# Substitutions in a minibinder against NIF3

The target is NGG1p interacting factor NIF3 from Auritidibacter.

Target sequence: MSYAVIVIYVPTENAEAVRDALAEAVGPIGEYYGASFTSQGTGRFTPLPGAAPAIGEVARAEEVAEDRIEMMAPIDKARAAVQAALAVHPYEQPAYHIIPVSTLEDFRE

Starting binder sequence: NEEDAGLPEEEQRRRINMRIVAKNTPRLLKTAKSEEQAERLVRRMVRIVDLPELLPESLEEVEEYFEENQ

The two are predicted to dock like this:
């Protein structure tokens, strides 16, 4: 079974919805449902002309309290899980990554 | 869920996506800063999960929410 780590950045107030959507799409892994890790930090960006109305002032750097959510998924579920998360995300173009990873099973003797 | 496990994979995904829309529409409405933003977020949600048939009902919820909170 090949795995990836899904990483999504989201304003802290919206993070629970994104975690829930990810968990539902991934389903249980082993004996755990919704296993994930979240770190908190500051997202920073400068909106350009044509940015969505939810963004602050054009050409002014914005700093937003954000959660960085990590959730491992089987690779064949990663696309659907990211789609589920993006569907409930407050930004039109959220920052996210799908990072293929190795587990112990990939390193046999 | 347990009833989903016996279904074709495509139908399982569809049911997951229907639950996502139902559960998160209220959350998106509370988060939106305007009726216009709420409408855009709801349209994006149903498009991303490929459930365009839910759009009329979802837009009706947007309208009702902002009428009640005037």
């Amino acid at each position: 079974m090949s795995y990836a780590v899904i990483v999504i950045y989201v304003p802290t107030e919206n993070a629970e919805a994104v975690r829930d959507a990810l968990a539902e799409a991934v389903g249980p892994i082993g004996e755990y449902y919704g296993a994930s890790f979240t770190s908190q930090g500051t997202g920073r960006f400068t909106p350009l002309p044509g940015a969505a109305p939810a963004i602050g002032e054009v050409a002014r750097a914005e700093e937003v309290a954000e959660d960085r959510i990590e959730m491992m998924a089987p690779i064949d579920k990663a696309r659907a899980a990211v789609q589920a998360a993006l569907a409930v995300h407050p930004y039109e173009q959220p920052a996210y990554h799908i990072i293929p990873v190795s587990t112990l099973e990939d390193f046999r003797e | 869920n347990e009833e989903d496990a016996g279904l074709p994979e495509e139908e399982q995904r569809r049911r997951i996506n229907m639950r996502i829309v139902a559960k998160n529409t209220p959350r998106l409405l509370k988060t939106a800063k305007s009726e216009e933003q709420a409408e855009r977020l709801v349209r994006r949600m149903v498009r991303i999960v490929d459930l365009p048939e839910l759009l009329p009902e979802s837009l009706e919820e947007v309208e009702e929410y902002f009428e009640e909170n005037q």

Nothing here has been measured: all structures and effects on binding are computed predictions.

## 1. R13L/R44K/E67A

The binder's Arg44, on helix 2, hydrogen-bonds to the backbone of target Leu86, His89 and Tyr91. Arg13 on helix 1 and Glu67 on helix 3 have no lasting contact with the target. R13L/R44K/E67A comes out ahead of the starting design in the prediction and becomes the best design so far.

Lys44 keeps the same backbone partners, and Leu13 now rests against target Ala80. That added hydrophobic contact is a plausible source of the gain, although no substitution can be credited alone.

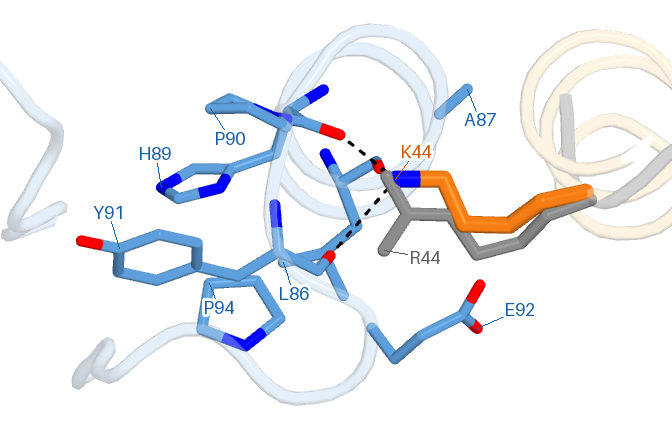
R44K beside target Leu86, Ala87, His89 and Tyr91, with the old side chain gray, the new one orange and target residues blue. In every panel, a dashed line is a polar contact in that particular model; the discussion ignores those that don't recur across predictions.

## 2. L13F

L13F puts an aromatic ring in place of the leucine that meets target Ala80. Predicted binding is sharply reduced, and the binder cannot be placed reliably. The space beside Ala80 may suit leucine but not a larger, rigid ring.

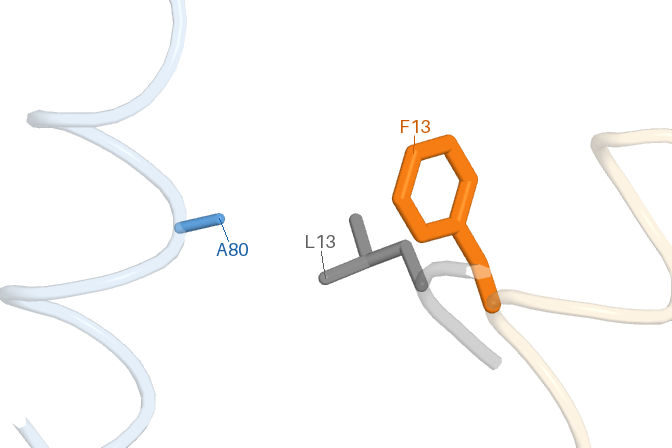
L13F next to target Ala80.

## 3. L13V/I16H/I20H

Along binder helix 1, Leu13 touches target Ala80, Ile16 lies against target Glu24, and Ile20 grazes target Ala21, Glu24, Ala84 and Val88. L13V/I16H/I20H falls far behind in the prediction.

No dependable pose emerges. Shortening one aliphatic side chain and making two others polar probably erodes the helix's hydrophobic face, though their effects cannot be separated.

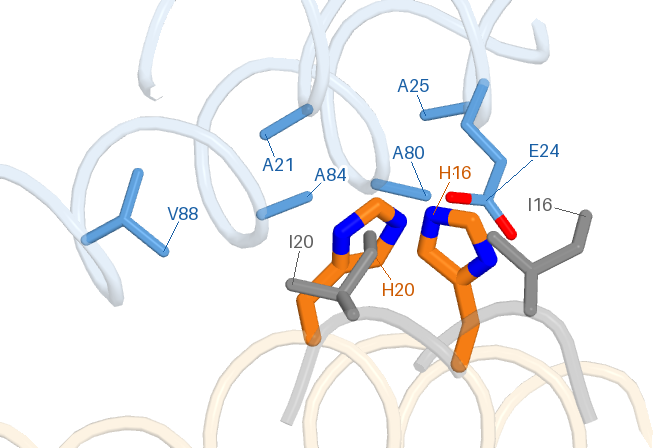
I20H and I16H among target Ala21, Glu24, Ala25, Ala80, Ala84 and Val88.

## 4. I16K

I16K places a positive charge where binder Ile16 leans on target Glu24. The substitution is expected to hurt, and the binder's position becomes uncertain. A nearby acid does not guarantee a useful salt bridge: isoleucine may be covering the nonpolar stem of Glu24, a job that flexible lysine would do less well.

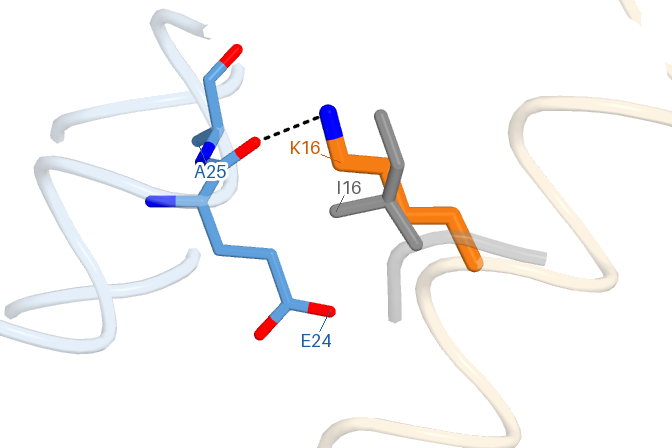
I16K beside target Glu24 and Ala25.

## 5. N24R/K44Q/I48M

Binder Asn24 contacts target Val88, Lys44 bonds to the target backbone, and Ile48 sits against target Gln83, Leu86 and Ala87. N24R/K44Q/I48M is far inferior by the score.

Without a trustworthy pose, the cause is open. Glutamine removes a charge suited to backbone carbonyls, arginine adds bulk, and methionine replaces a compact branched shape with a flexible one.

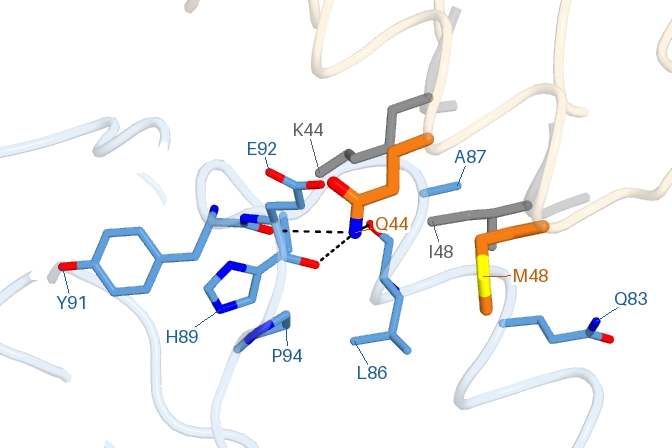
K44Q and I48M near target Gln83, Leu86, Ala87, His89 and Tyr91.

## 6. I16Y/N24P/V49L

Binder Ile16 and Asn24 touch target Glu24 and Val88 respectively, while Val49 just reaches target Gln83 and Ala87. I16Y/N24P/V49L is predicted to destabilize the complex severely and yields no clear binding arrangement. Proline is one suspect, since it lacks the amide hydrogen that a helix uses for its backbone bonds, but either enlarged side chain could also contribute.

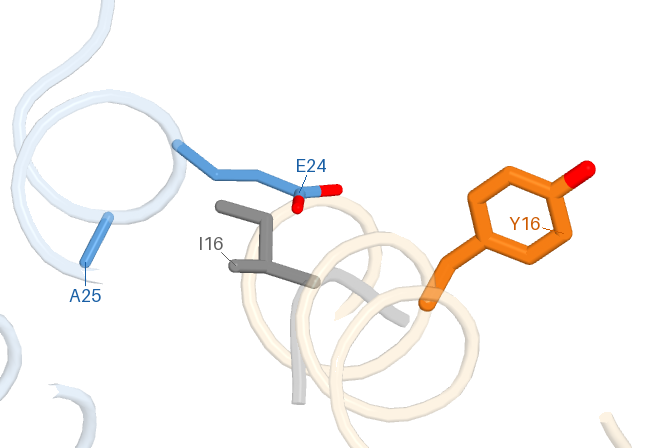
I16Y near target Glu24 and Ala25, with the variant overlaid on the earlier design's pose.

## 7. R27K

Arg27, on binder helix 1, lies against target Ala17 and forms a salt bridge with target Asp20. R27K keeps the positive charge on a shorter side chain. The candidate comes out far behind in the prediction, with its pose unresolved. Charge alone seems insufficient here; arginine's reach and its broad, hydrogen-bonding guanidinium group may both matter.

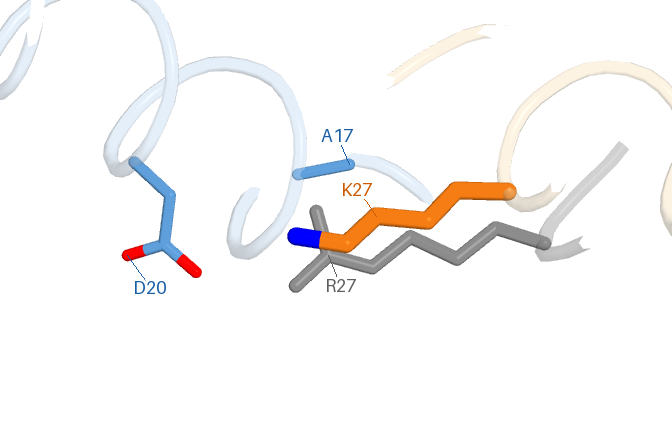
R27K with target Ala17 and Asp20.

## 8. L29A

L29A trims a helix 1 leucine that makes no consistent contact with the target. Predicted binding is improved, and the substitution is carried forward.

Ala29 does not engage the target either, but Leu41 on binder helix 2 now meets target Pro90. The effect appears indirect, perhaps through a change in how the binder's helices settle together.

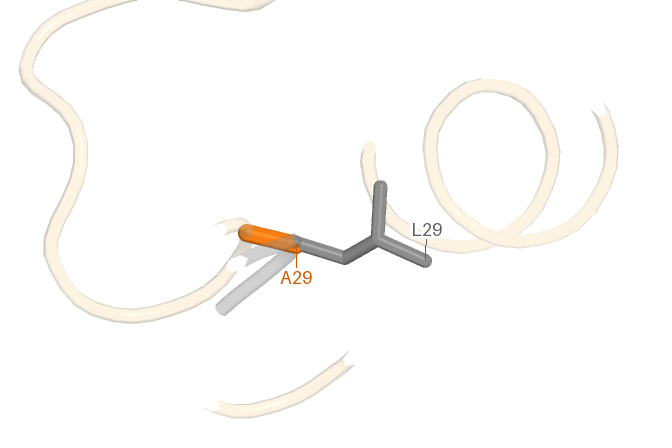
L29A, with no target residue near enough to be drawn.

## 9. I16Y

I16Y now appears alone, replacing the isoleucine beside target Glu24. It is expected to hurt badly.

Tyr16 still contacts Glu24, binder Thr31 gains target Pro90, and binder Leu41 gains target Tyr91 and Glu92. These additions do not explain the loss, though the bulky ring may tilt the binder into a poorer fit. More contacts need not mean a better design.

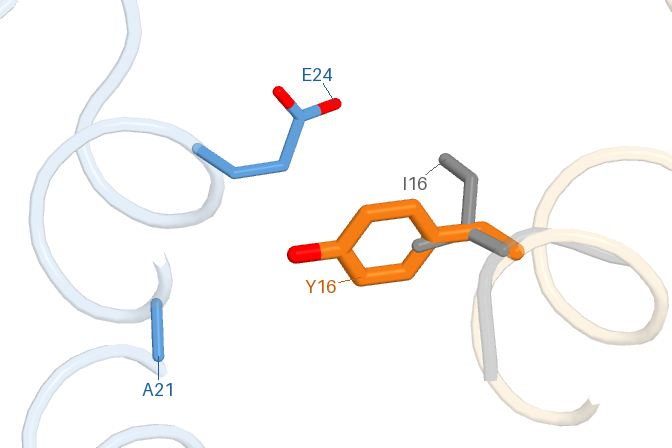
I16Y near target Ala21 and Glu24, with the old binder overlaid on the new pose.

## 10. L28I

Leu28, on binder helix 1, only brushes target Val88. L28I keeps its size and moves the branch closer to the backbone. This candidate is far superior by the score and becomes the best design so far.

Ile28 has no persistent target contact, and binder Lys44 loses its hydrogen bond to the backbone of target Tyr91. The contacts do not account for the gain; better packing within the binder is one possibility.

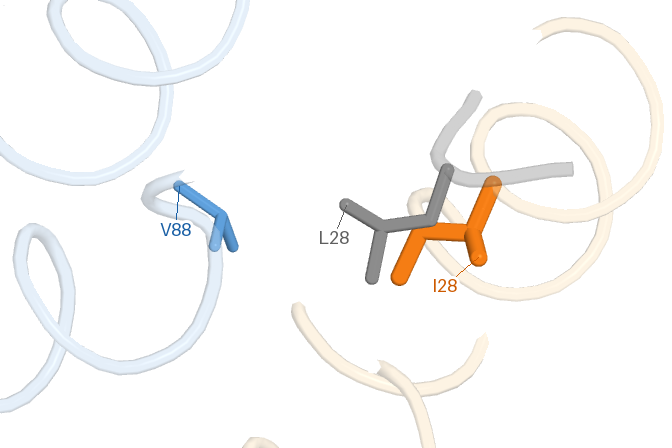
L28I beside target Val88.

## 11. I20V/R27L/Q37R

In the best design so far, Arg27 touches target Ala17 and hydrogen-bonds to the backbone of target Val88. Binder Ile20 makes glancing contacts, and Gln37 on helix 2 makes none that last. With I20V/R27L/Q37R, predicted binding is greatly reduced and no reliable pose remains. Leucine cannot supply arginine's side-chain hydrogen bond, which may be part of the reason.

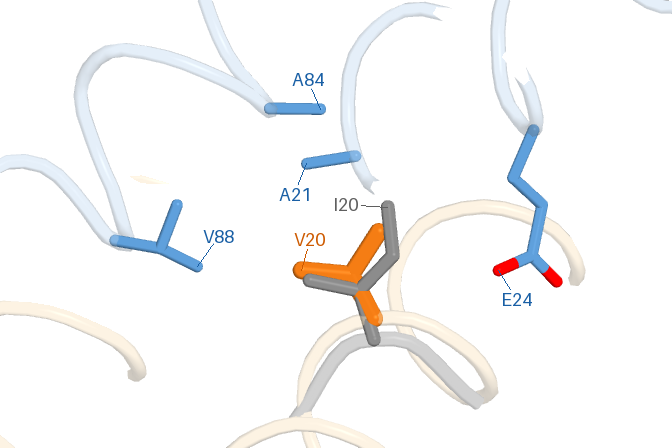
I20V among target Ala21, Glu24, Ala84 and Val88.

## 12. K23G

Binder Lys23, which pairs with target Asp20 in the starting design, now only skims target Glu24. K23G removes its side chain. This is predicted to destabilize the complex strongly, leaving the binder's placement in doubt. Glycine probably loosens helix 1, and losing a positive charge near the target's acids may add to the cost.

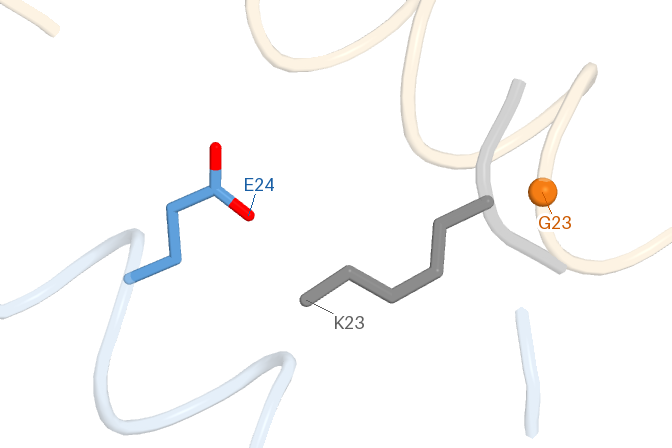
K23G near target Glu24.

## 13. R27F

R27F offers an aromatic ring where binder Arg27 meets target Ala17 and the Val88 backbone. The candidate lands far behind in the prediction and has no convincing pose. Together with the lysine result, this suggests that neither bulk nor charge can stand in for arginine's length and hydrogen-bonding geometry.

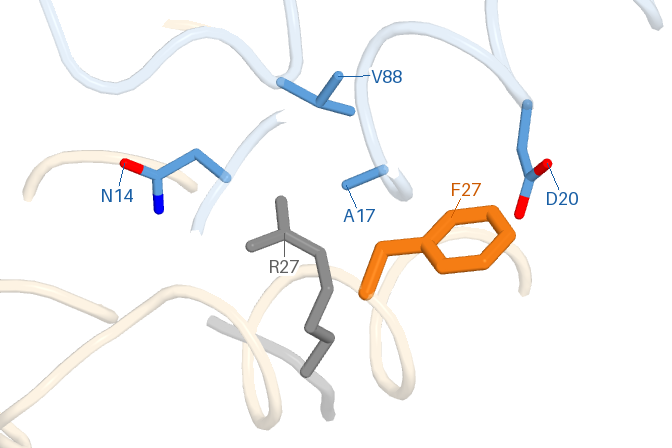
R27F with target Asn14, Ala17, Asp20 and Val88.

## 14. R19H

Arg19, on binder helix 1, forms a salt bridge with target Glu24. R19H is inferior by the score. His19 makes only marginal contact with the glutamate, and is probably too short and too seldom charged to maintain the pairing.

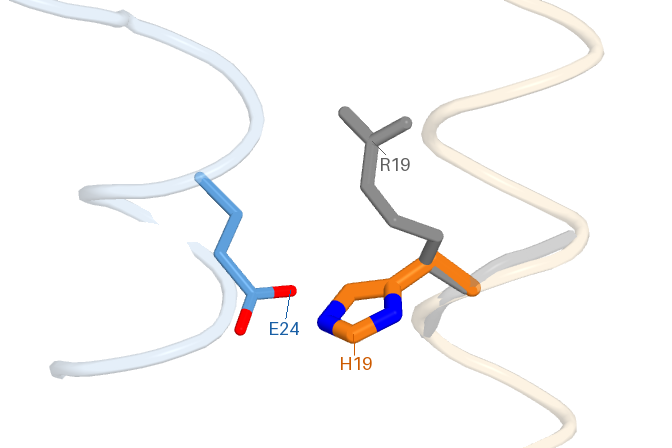
R19H beside target Glu24.

## 15. I16T/V49L/S58L

Binder Ile16 rests on target Glu24, Val49 lightly touches target Gln83 and Ala87, and Ser58 on helix 3 has no regular target partner. I16T/V49L/S58L is expected to hurt considerably.

The binder adopts a different pose, with Thr16 grazing target Asn14, Leu49 against target Val88, and Leu58 still unengaged. Losing the hydrophobic isoleucine may encourage this shift, but the candidate does not isolate that effect.

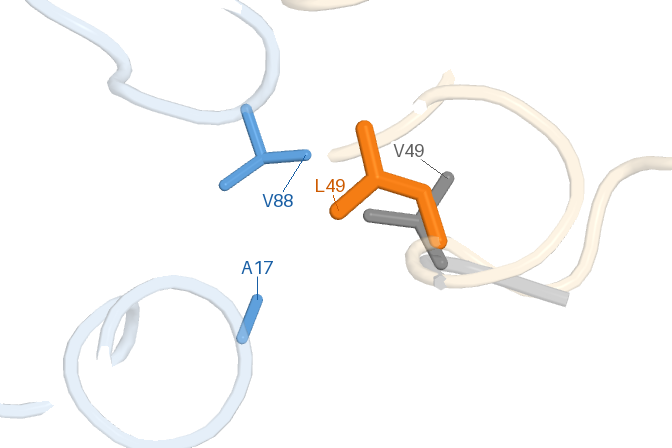
V49L near target Ala17 and Val88, with the old binder overlaid on the new pose.

## 16. M18E

M18E introduces an acid at a helix 1 position with no sustained target contact. Predicted binding drops steeply, and the pose is no longer well defined. No lost contact explains this. Methionine may support the binder's own fold, or a negative charge may be unwelcome near the acidic part of the target.

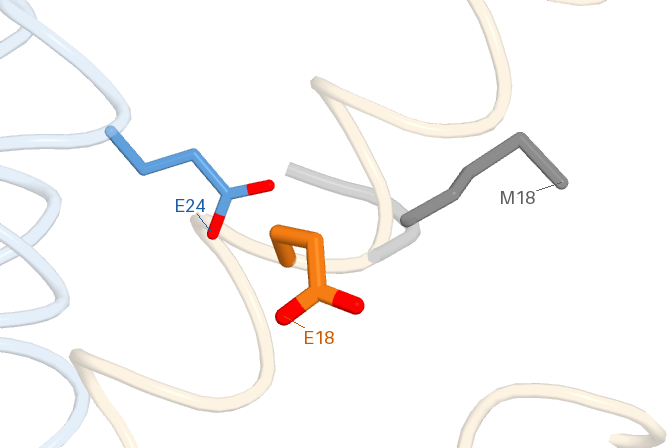
M18E and target Glu24, with the variant overlaid on the earlier design's pose.

## 17. R19D/K44L/I48E

Binder Arg19 pairs with target Glu24, and Ile48 covers target Gln83, Leu86 and Ala87. Lys44 now bonds to the backbone of target Leu86, Ala87 and His89 and lies alongside Glu92. R19D/K44L/I48E comes out far behind in the prediction.

No credible pose is found. Each substitution could be costly: aspartate reverses a charge, leucine has no side-chain hydrogen-bond donor, and glutamate brings charge to a largely nonpolar patch.

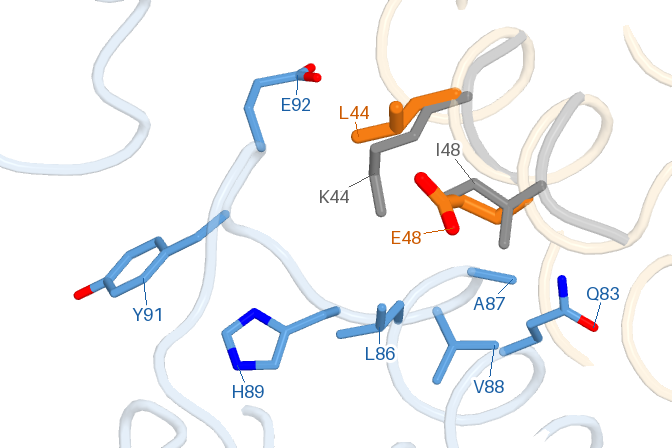
K44L and I48E near target Gln83, Leu86, Ala87, His89 and Glu92, with the variant overlaid on the earlier design's pose.

## 18. R19D

R19D alone reverses the charge of the binder arginine that pairs with target Glu24. It is predicted to destabilize the complex greatly.

Asp19 sits close to the like-charged glutamate. Binder Ile20 gains contact with target Ala84, and Lys44 regains the backbone of target Tyr91, but these do not compensate. The order of arginine, then histidine, then aspartate fits a progression from attraction to repulsion.

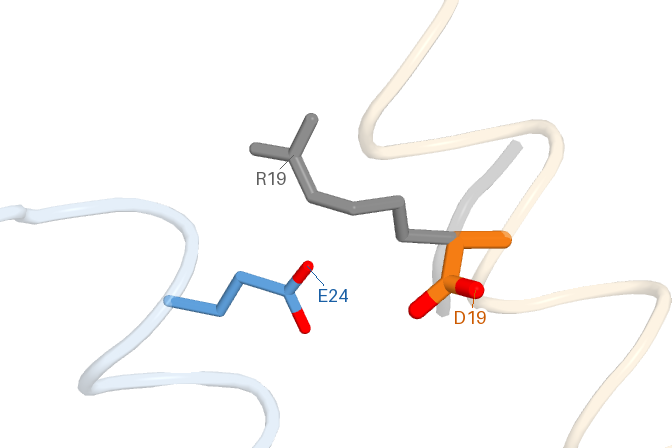
R19D beside target Glu24.

## 19. L41Y/K44R/I48L

On binder helix 2, Leu41 meets target Pro90, Lys44 bonds to the target backbone, and Ile48 contacts target Gln83, Leu86 and Ala87. L41Y/K44R/I48L is far inferior by the score, with no settled pose. Arg44 is compatible with the starting interface, so the tyrosine's bulk or the altered branching at position 48 may matter more, though neither is tested alone.

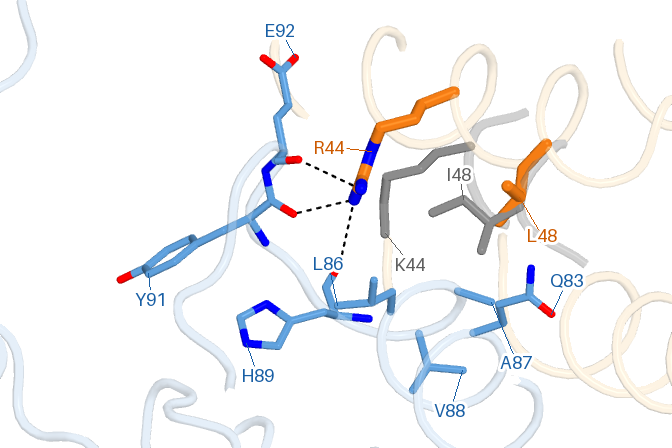
K44R and I48L near target Gln83, Leu86, Ala87, His89 and Glu92.

## The final design and what the target wants

The best design overall is candidate 10, which carries R13L/L28I/L29A/R44K/E67A. It comes out far ahead of the starting design in the prediction, and its interface is modelled with confidence.

Final sequence: NEEDAGLPEEEQLRRINMRIVAKNTPRIAKTAKSEEQAERLVRKMVRIVDLPELLPESLEEVEEYFAENQ

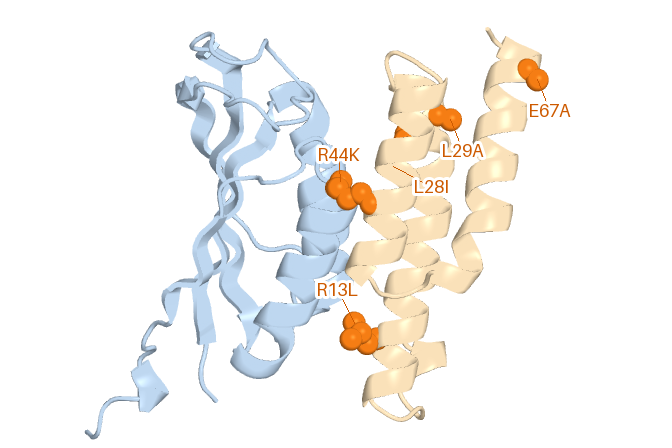
The final complex, with the target pale blue, the binder pale orange and side chains that differ from the start as orange spheres.

On binder helix 1, the predictions favor aliphatic side chains, with Leu13 against target Ala80 and Ile16 against target Glu24. They also favor two arginines: Arg19 for its salt bridge to target Glu24, and Arg27 for reaching target Ala17 and the Val88 backbone. Binder Asn24 touches Val88 as well.

On helix 2, hydrophobic Leu41 meets target Pro90, Met45 meets target Ala87, and Ile48 covers target Gln83, Leu86 and Ala87. Lys44 donates hydrogen bonds where the target's helix runs into a loop. These preferences, like that for Asn24, are less certain because none of these positions is varied alone.

Away from direct contact, the predictions favor binder Ile28 and Ala29. They disfavor aromatic rings at binder positions 13, 16 and 27, lysine at 16 or 27, acids at 18 or 19, histidine at 19, and helix-weakening residues in helix 1, such as glycine at 23.